The target is a winged helix-turn-helix domain-containing protein from Methylococcaceae.

Target sequence: MTAPNQPSQQDKIKADLLGRKPVDSVQAFNLHHITRLSAIIKRLRDKGWPIITEQEKGNGIARYSLPEDWKPADPDRQAGGHKKAC

Starting binder: SLELEAKNLIIIVLGYLEENVPDEKEMDKIDRAFKSGNYKKVVKLFEKMIKKNPYVKDGVRKNFRKLKKVVKKLQ

The predicted pose of the binder on its target:
Amino acid sequence: MTAPNQPSQQDKIKADLLGRKPVDSVQAFNLHHITRLSAIIKRLRDKGWPIITEQEKGNGIARYSLPEDWKPADPDRQAGGHKKAC
Amino acid sequence: SLELEAKNLIIIVLGYLEENVPDEKEMDKIDRAFKSGNYKKVVKLFEKMIKKNPYVKDGVRKNFRKLKKVVKKLQ
Repeated sequence: MTAPNQPSQQDKIKADLLGRKPVDSVQAFNLHHITRLSAIIKRLRDKGWPIITEQEKGNGIARYSLPEDWKPADPDRQAGGHKKAC
Repeated sequence: SLELEAKNLIIIVLGYLEENVPDEKEMDKIDRAFKSGNYKKVVKLFEKMIKKNPYVKDGVRKNFRKLKKVVKKLQ
């Protein structure tokens, strides 16, 4: 496979959340053609993302956001490229 | 358009139900009906789920009523 990784639906939702914009199902559908935002939110929660669900009183629309002071823990291991000075 | 309005209403109701009703198989069935354009089936599946889970009624009542009217006009 010589092509770079394509941005996934999950990557698009990660970017929206990290940009500190609330995300809702209608926005995800209209902007990204995502029909199952809730499934993506569940996957991110399973990975430890502390996503907040807010529901406006009496209208049933859920909005998803991240806590203001939360940042993702980088799962990246330190590259084993630490070289000792010669 | 009536079809776009139906799509948006389905997306809102589906998202709410998926958050509040833990039934993956039923959600997948609804999503497949939606993607195939079978909005009448989506409405039937929503109604069944809401009847079985009456605690979600207030959260979807307004949008589900609108959805039923829109889908009826599309027929």

Every structure here is a model, and every statement about binding is a prediction from the modeled interface, not a measurement.

## Variant 1

The first variant changes G to A at position 15 and Y to L at 16, both in the binder's helix 1, and K to R at 41 in helix 3. Computed binding goes up, making this the current lead.

Binder Y16 lay against target Q55 and G60, whereas L16 rests on G60 and I61. A15 also brushes target I61, while position 41 has no steady contact before or after. Better nonpolar packing around I61, plus alanine's preference for helices, may outweigh the hydrogen bonds lost to target Y64 and G60. No mutation can be credited alone.

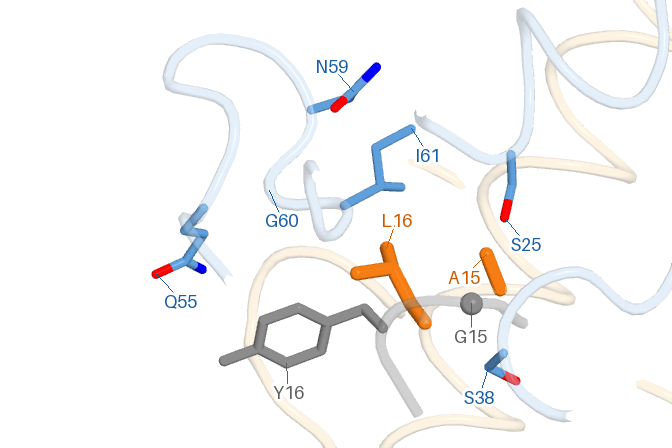
Y to L at 16 and G to A at 15 near target Q55, G60 and I61, with old side chains gray, new ones orange and target residues blue. Here and below, any dashes link polar atoms that lie close in one sampled model; a bond that most other predictions lack is treated as absent in the text.

## Variant 2

Helix 1 takes I to L at position 12 and E to D at 19. Computed binding drops sharply, and the lead stands.

Binder L12 keeps isoleucine's contacts with target N59 and I61 but loses V26. D19, a carbon shorter than glutamate, no longer hydrogen-bonds to the backbone of target A62. Binder E18 also loses its salt bridge to target R36. Even conservative swaps seem to matter where shape and reach are closely fitted.

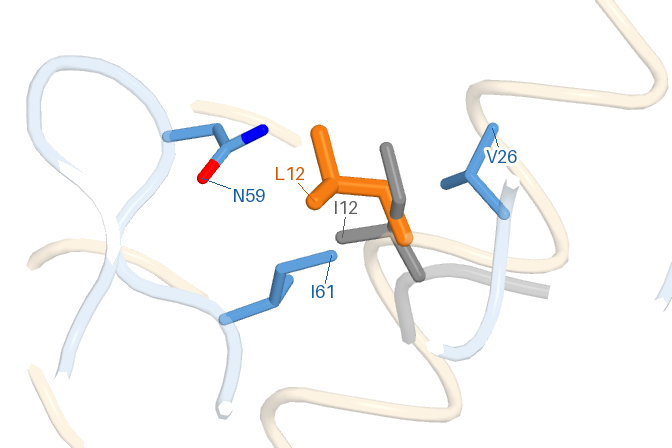
I to L at 12, beside target V26, N59 and I61.

## Variant 3

With L to P at position 16 in helix 1 and D to Q at 31 in helix 2, computed binding falls far below the lead's. Neither is kept.

The variant has no reliable docked position, so its contacts cannot be read. In the lead, L16 covers target G60 and I61, and D31 hydrogen-bonds to target T35. Proline, which lacks a backbone NH, may disrupt the helix, though losing D31 could also contribute.

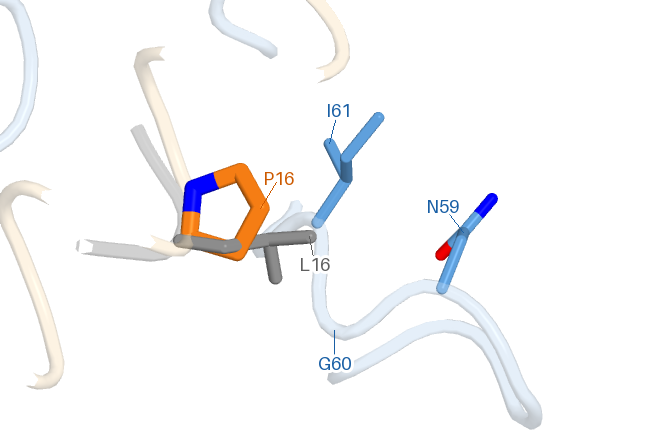
L to P at 16, with target N59, G60 and I61.

## Variant 4

Next come L to I at position 4 in helix 1 and D to P at 28 in helix 2. Computed binding holds about level, so the lead stays.

The binder gives up L4's faint touch on target N30 and D28's salt bridge to target R36. That bridge appears dispensable, perhaps because binder E18 also pairs with R36.

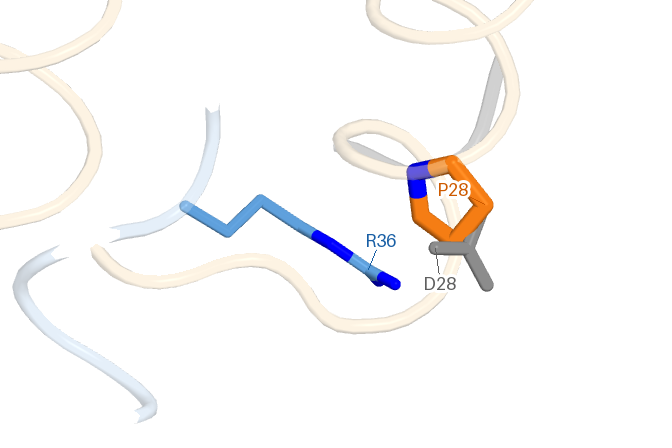
D to P at 28, near target R36.

## Variant 5

This variant combines E to Q at position 18 in helix 1 with F to Y at 34 in helix 2. Computed binding goes down steeply, and both are dropped.

No dependable complex emerges. The lead's E18 forms a salt bridge with target R36 and a hydrogen bond with S38, while its F34 sits against target F29 and T35. Glutamine removes the charge and tyrosine adds a hydroxyl to a packed ring; either could be costly.

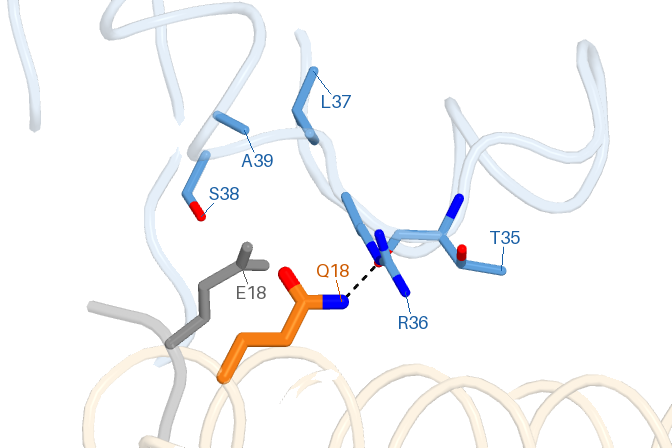
E to Q at 18, among target T35, R36 and S38.

## Variant 6

Changing N to L at position 8 and I to F at 11, both in helix 1, sends computed binding far down. The lead is unchanged.

Again the placement is uncertain. Leucine cannot replace binder N8's hydrogen bond to target N30. Binder I11 nestles among target S25, V26, F29 and T35, where a phenyl ring may be too bulky.

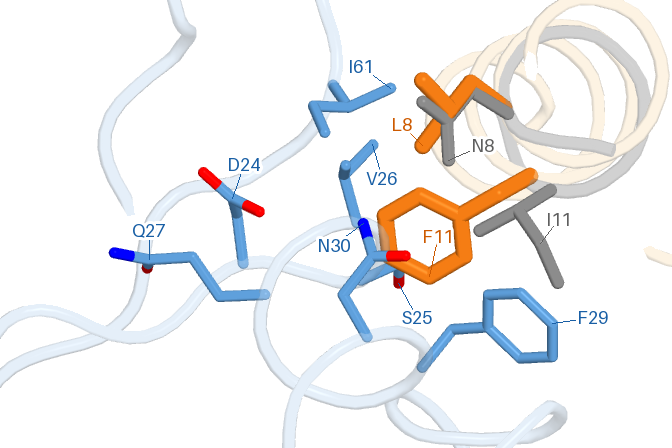
I to F at 11 and N to L at 8, laid onto the earlier design's pose beside target S25, V26, F29 and N30.

## Variant 7

Helix 1 now carries N to D at position 8 and E to A at 18. Computed binding goes down, and the variant is set aside.

Binder D8 only skims target V26 and N30, losing the hydrogen bond, possibly because aspartate cannot donate one. A18 gives up the salt bridge to target R36 and the hydrogen bond to S38. Both losses could matter.

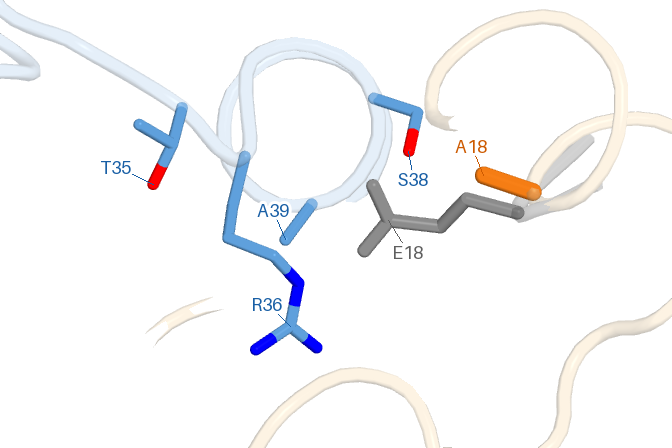
E to A at 18, facing target R36 and S38.

## Variant 8

The mutations are L to H at position 4 in helix 1, with D to Y at 28 and F to Y at 34 in helix 2. The lead survives, as computed binding declines.

Binder H4 and Y28 make no steady contacts, much like the tolerated replacements in variant 4. Suspicion therefore falls on Y34, which keeps target F29 but loses T35. Binder N8, I11 and I12 also shed contacts, suggesting a shifted fit.

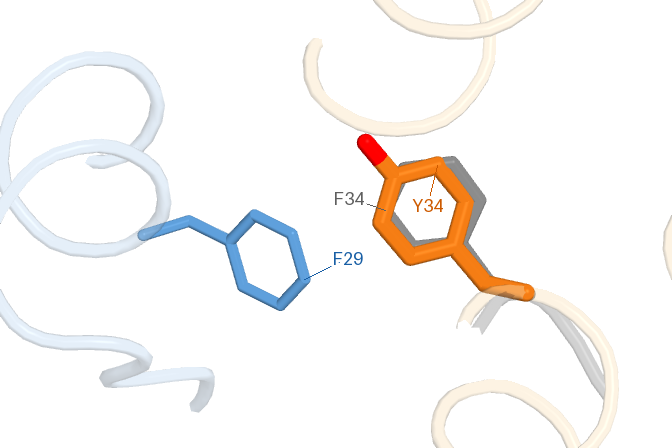
F to Y at 34 beside target F29, with the old binder laid onto the new pose.

## Variant 9

Here E to Q at position 19 in helix 1 joins M to A at 27 in helix 2. Computed binding rises, and this becomes the current lead.

Binder E19 hydrogen-bonded to the backbone of target A62. Q19 bonds to the backbones of both G60 and A62 and lies against I61 and A62. Its amide can donate as well as accept, which plausibly suits exposed backbone. Binder A27 mostly loses methionine's contact with target R36, so Q19 is the likelier contributor.

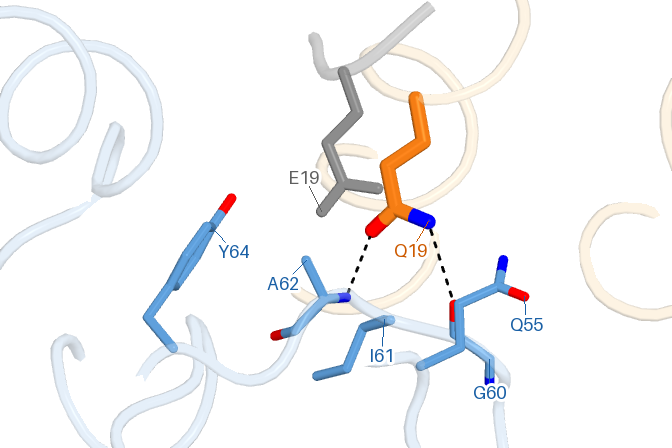
E to Q at 19, alongside target G60, I61 and A62.

## Variant 10

After K to Q at position 7 in helix 1 and N to E at 63 in helix 4, computed binding goes up. Both carry into the new lead.

The contacts do not explain the gain: binder position 7 still leans on target F29, and 63 still grazes target N59.

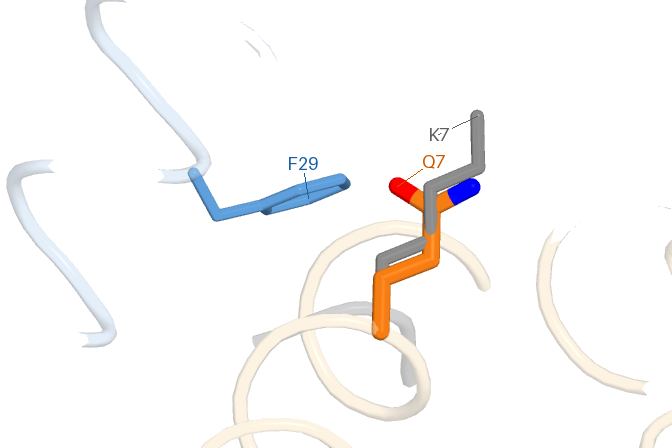
K to Q at 7, against target F29.

## Variant 11

K to N at position 35 in helix 2 comes with E to L at 63 in helix 4. Computed binding decreases, so neither is retained.

Binder K35 rested on target T35, probably through its long carbon chain, and the shorter asparagine loses that contact. L63 also loses the light touch on target N59.

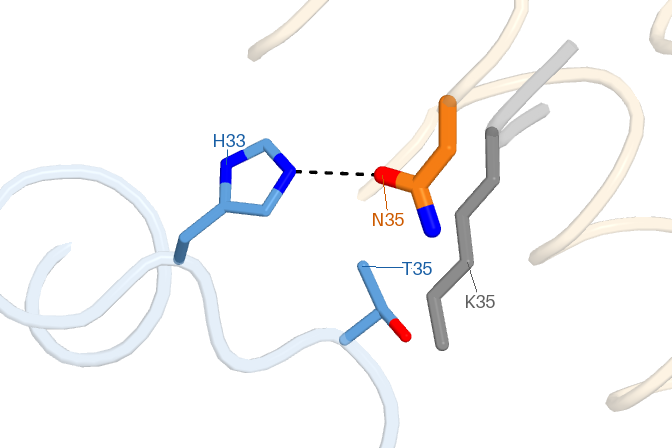
K to N at binder position 35, near target H33 and T35.

## Variant 12

Swapping Q to M at position 7 in helix 1 and E to R at 63 in helix 4 lowers computed binding. The lead remains.

Binder M7 still meets target F29, while R63 gains packing on target N59 and a hydrogen bond to the G58 backbone. These contacts leave the decline unexplained. Along with variant 10, it hints that added positive charge is unhelpful here.

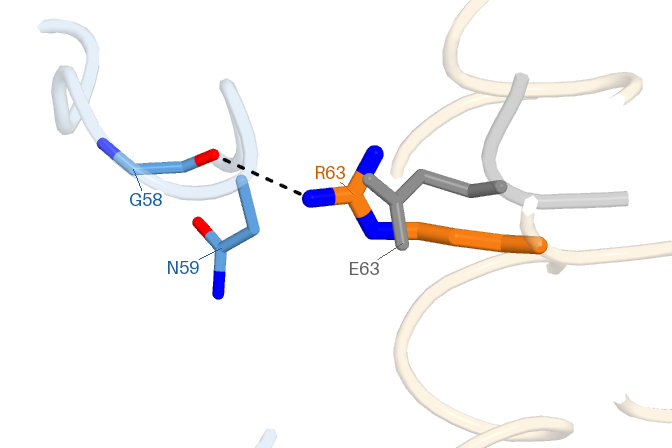
E to R at 63, with target G58 and N59.

## Variant 13

Helix 1 receives Q to K at position 7, A to V at 15 and Q to A at 19. Computed binding plunges, and all are discarded.

Binder K7 and V15 keep their partners, target F29 and I61. A19, however, loses all of glutamine's hydrogen bonds and packing along target G60 to A62. That is the most visible cause, although the other mutations may contribute.

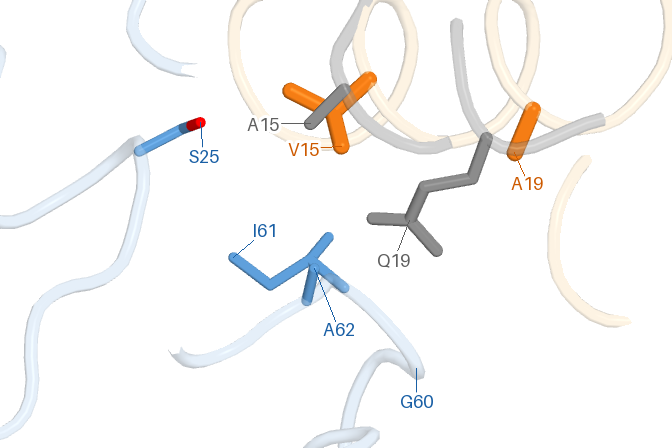
Q to A at 19 and A to V at 15, near target G60, I61 and A62.

## Variant 14

This variant makes L to F at position 16 in helix 1, plus F to S at 34 and K to A at 35 in helix 2. Computed binding goes down by a wide margin, leaving the lead in place.

Like the original tyrosine, binder F16 touches target G60 but misses I61, which binder I12 now loses too. The small S34 and A35 abandon the packing around target F29 and T35. Both nonpolar patches thus lose cover at once.

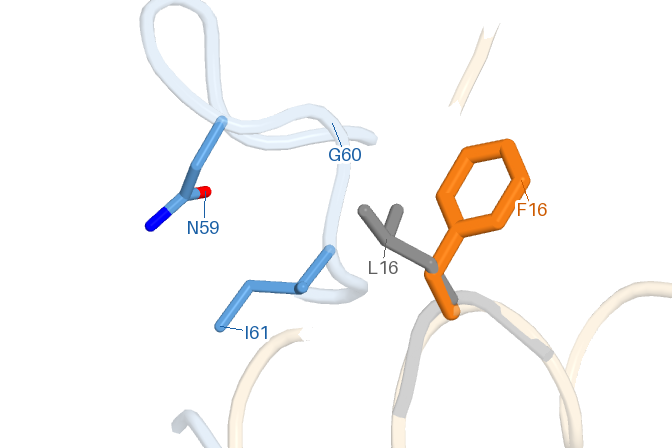
L to F at 16, beside target G60 and I61.

## Variant 15

N to Q at position 8 in helix 1 accompanies D to Q at 28 and S to A at 36 in helix 2. Computed binding climbs, giving a new lead.

Binder Q8 preserves the hydrogen bond to target N30. Q28 gives up the salt bridge to target R36, but binder E24 forms one. Binder position 36 has no steady contact either way. Glutamine and alanine favor helices more than the residues they replace, which may help, though none is tested alone.

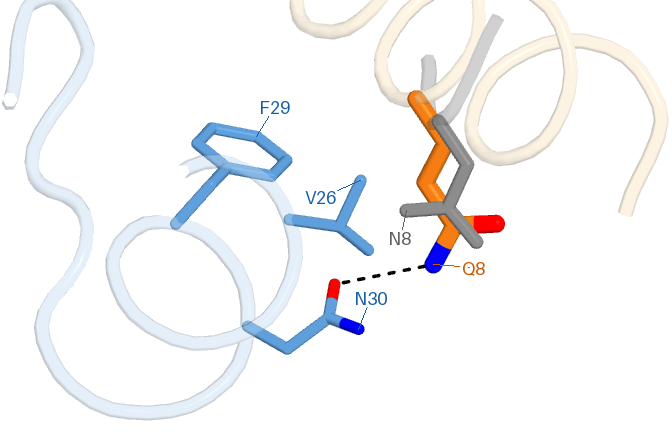
N to Q at 8, with target V26, F29 and N30.

## Variant 16

With Y to H at position 55 in a binder loop and D to K at 58 in helix 4, computed binding is essentially unchanged. The lead is kept.

Neither position steadily contacts the target before or after, consistent with that result.

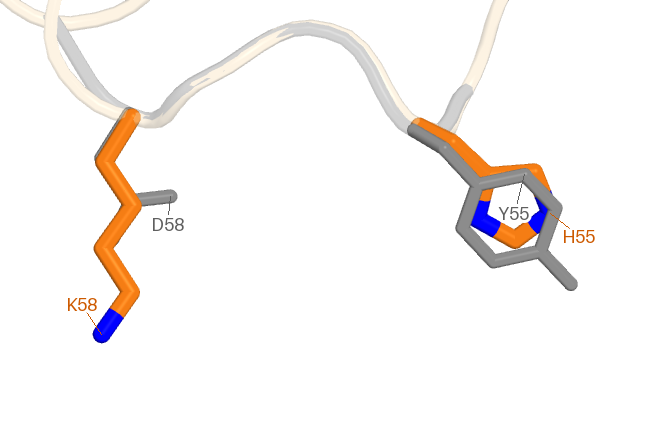
Y to H at 55 and D to K at 58, with no target residue close enough to draw.

## What the target wants

Variant 15 is the best design overall. It accumulates the mutations of variants 1, 9, 10 and 15, and its computed binding is far above the start's, with a confidently modeled interface.

Final binder: SLELEAQQLIIIVLALLEQNVPDEKEAQKIDRAFKAGNYKRVVKLFEKMIKKNPYVKDGVRKEFRKLKKVVKKLQ

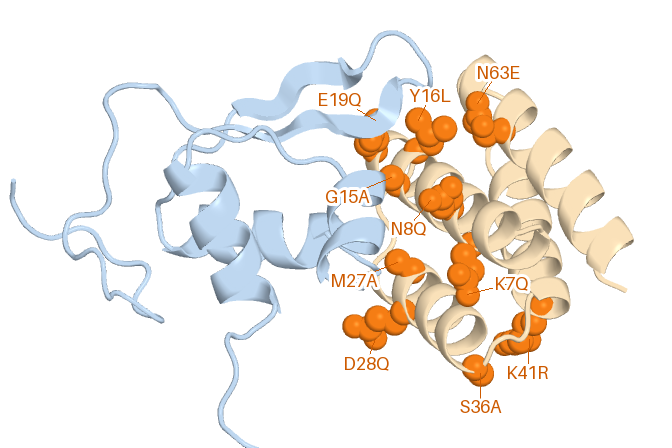
The final complex, with the target pale blue, the binder pale orange and side chains that differ from the start as orange spheres.

The predictions favor a binder whose helix 1 lays aliphatic side chains across the target: I11 among S25, V26, F29 and T35, and I12, A15 and L16 around I61. From helix 2, they favor F34 against target F29 and T35, with the long K35 also on T35.

Around that core, they favor neutral amides: binder Q7 on target F29, Q8 bonding to N30, and Q19 reaching the backbone of G60 and A62. Acidic side chains suit the region around target R36, with binder E18 bridging to it and bonding to S38, E24 adding a salt bridge, and D31 bonding to T35. The bridge from binder position 28 seems optional.

Although the mutations always come in combination, the predictions argue against aromatics at binder positions 11 and 16, proline at 16, removing the charge at 18, shortening 19 or 35, and tyrosine or serine at 34.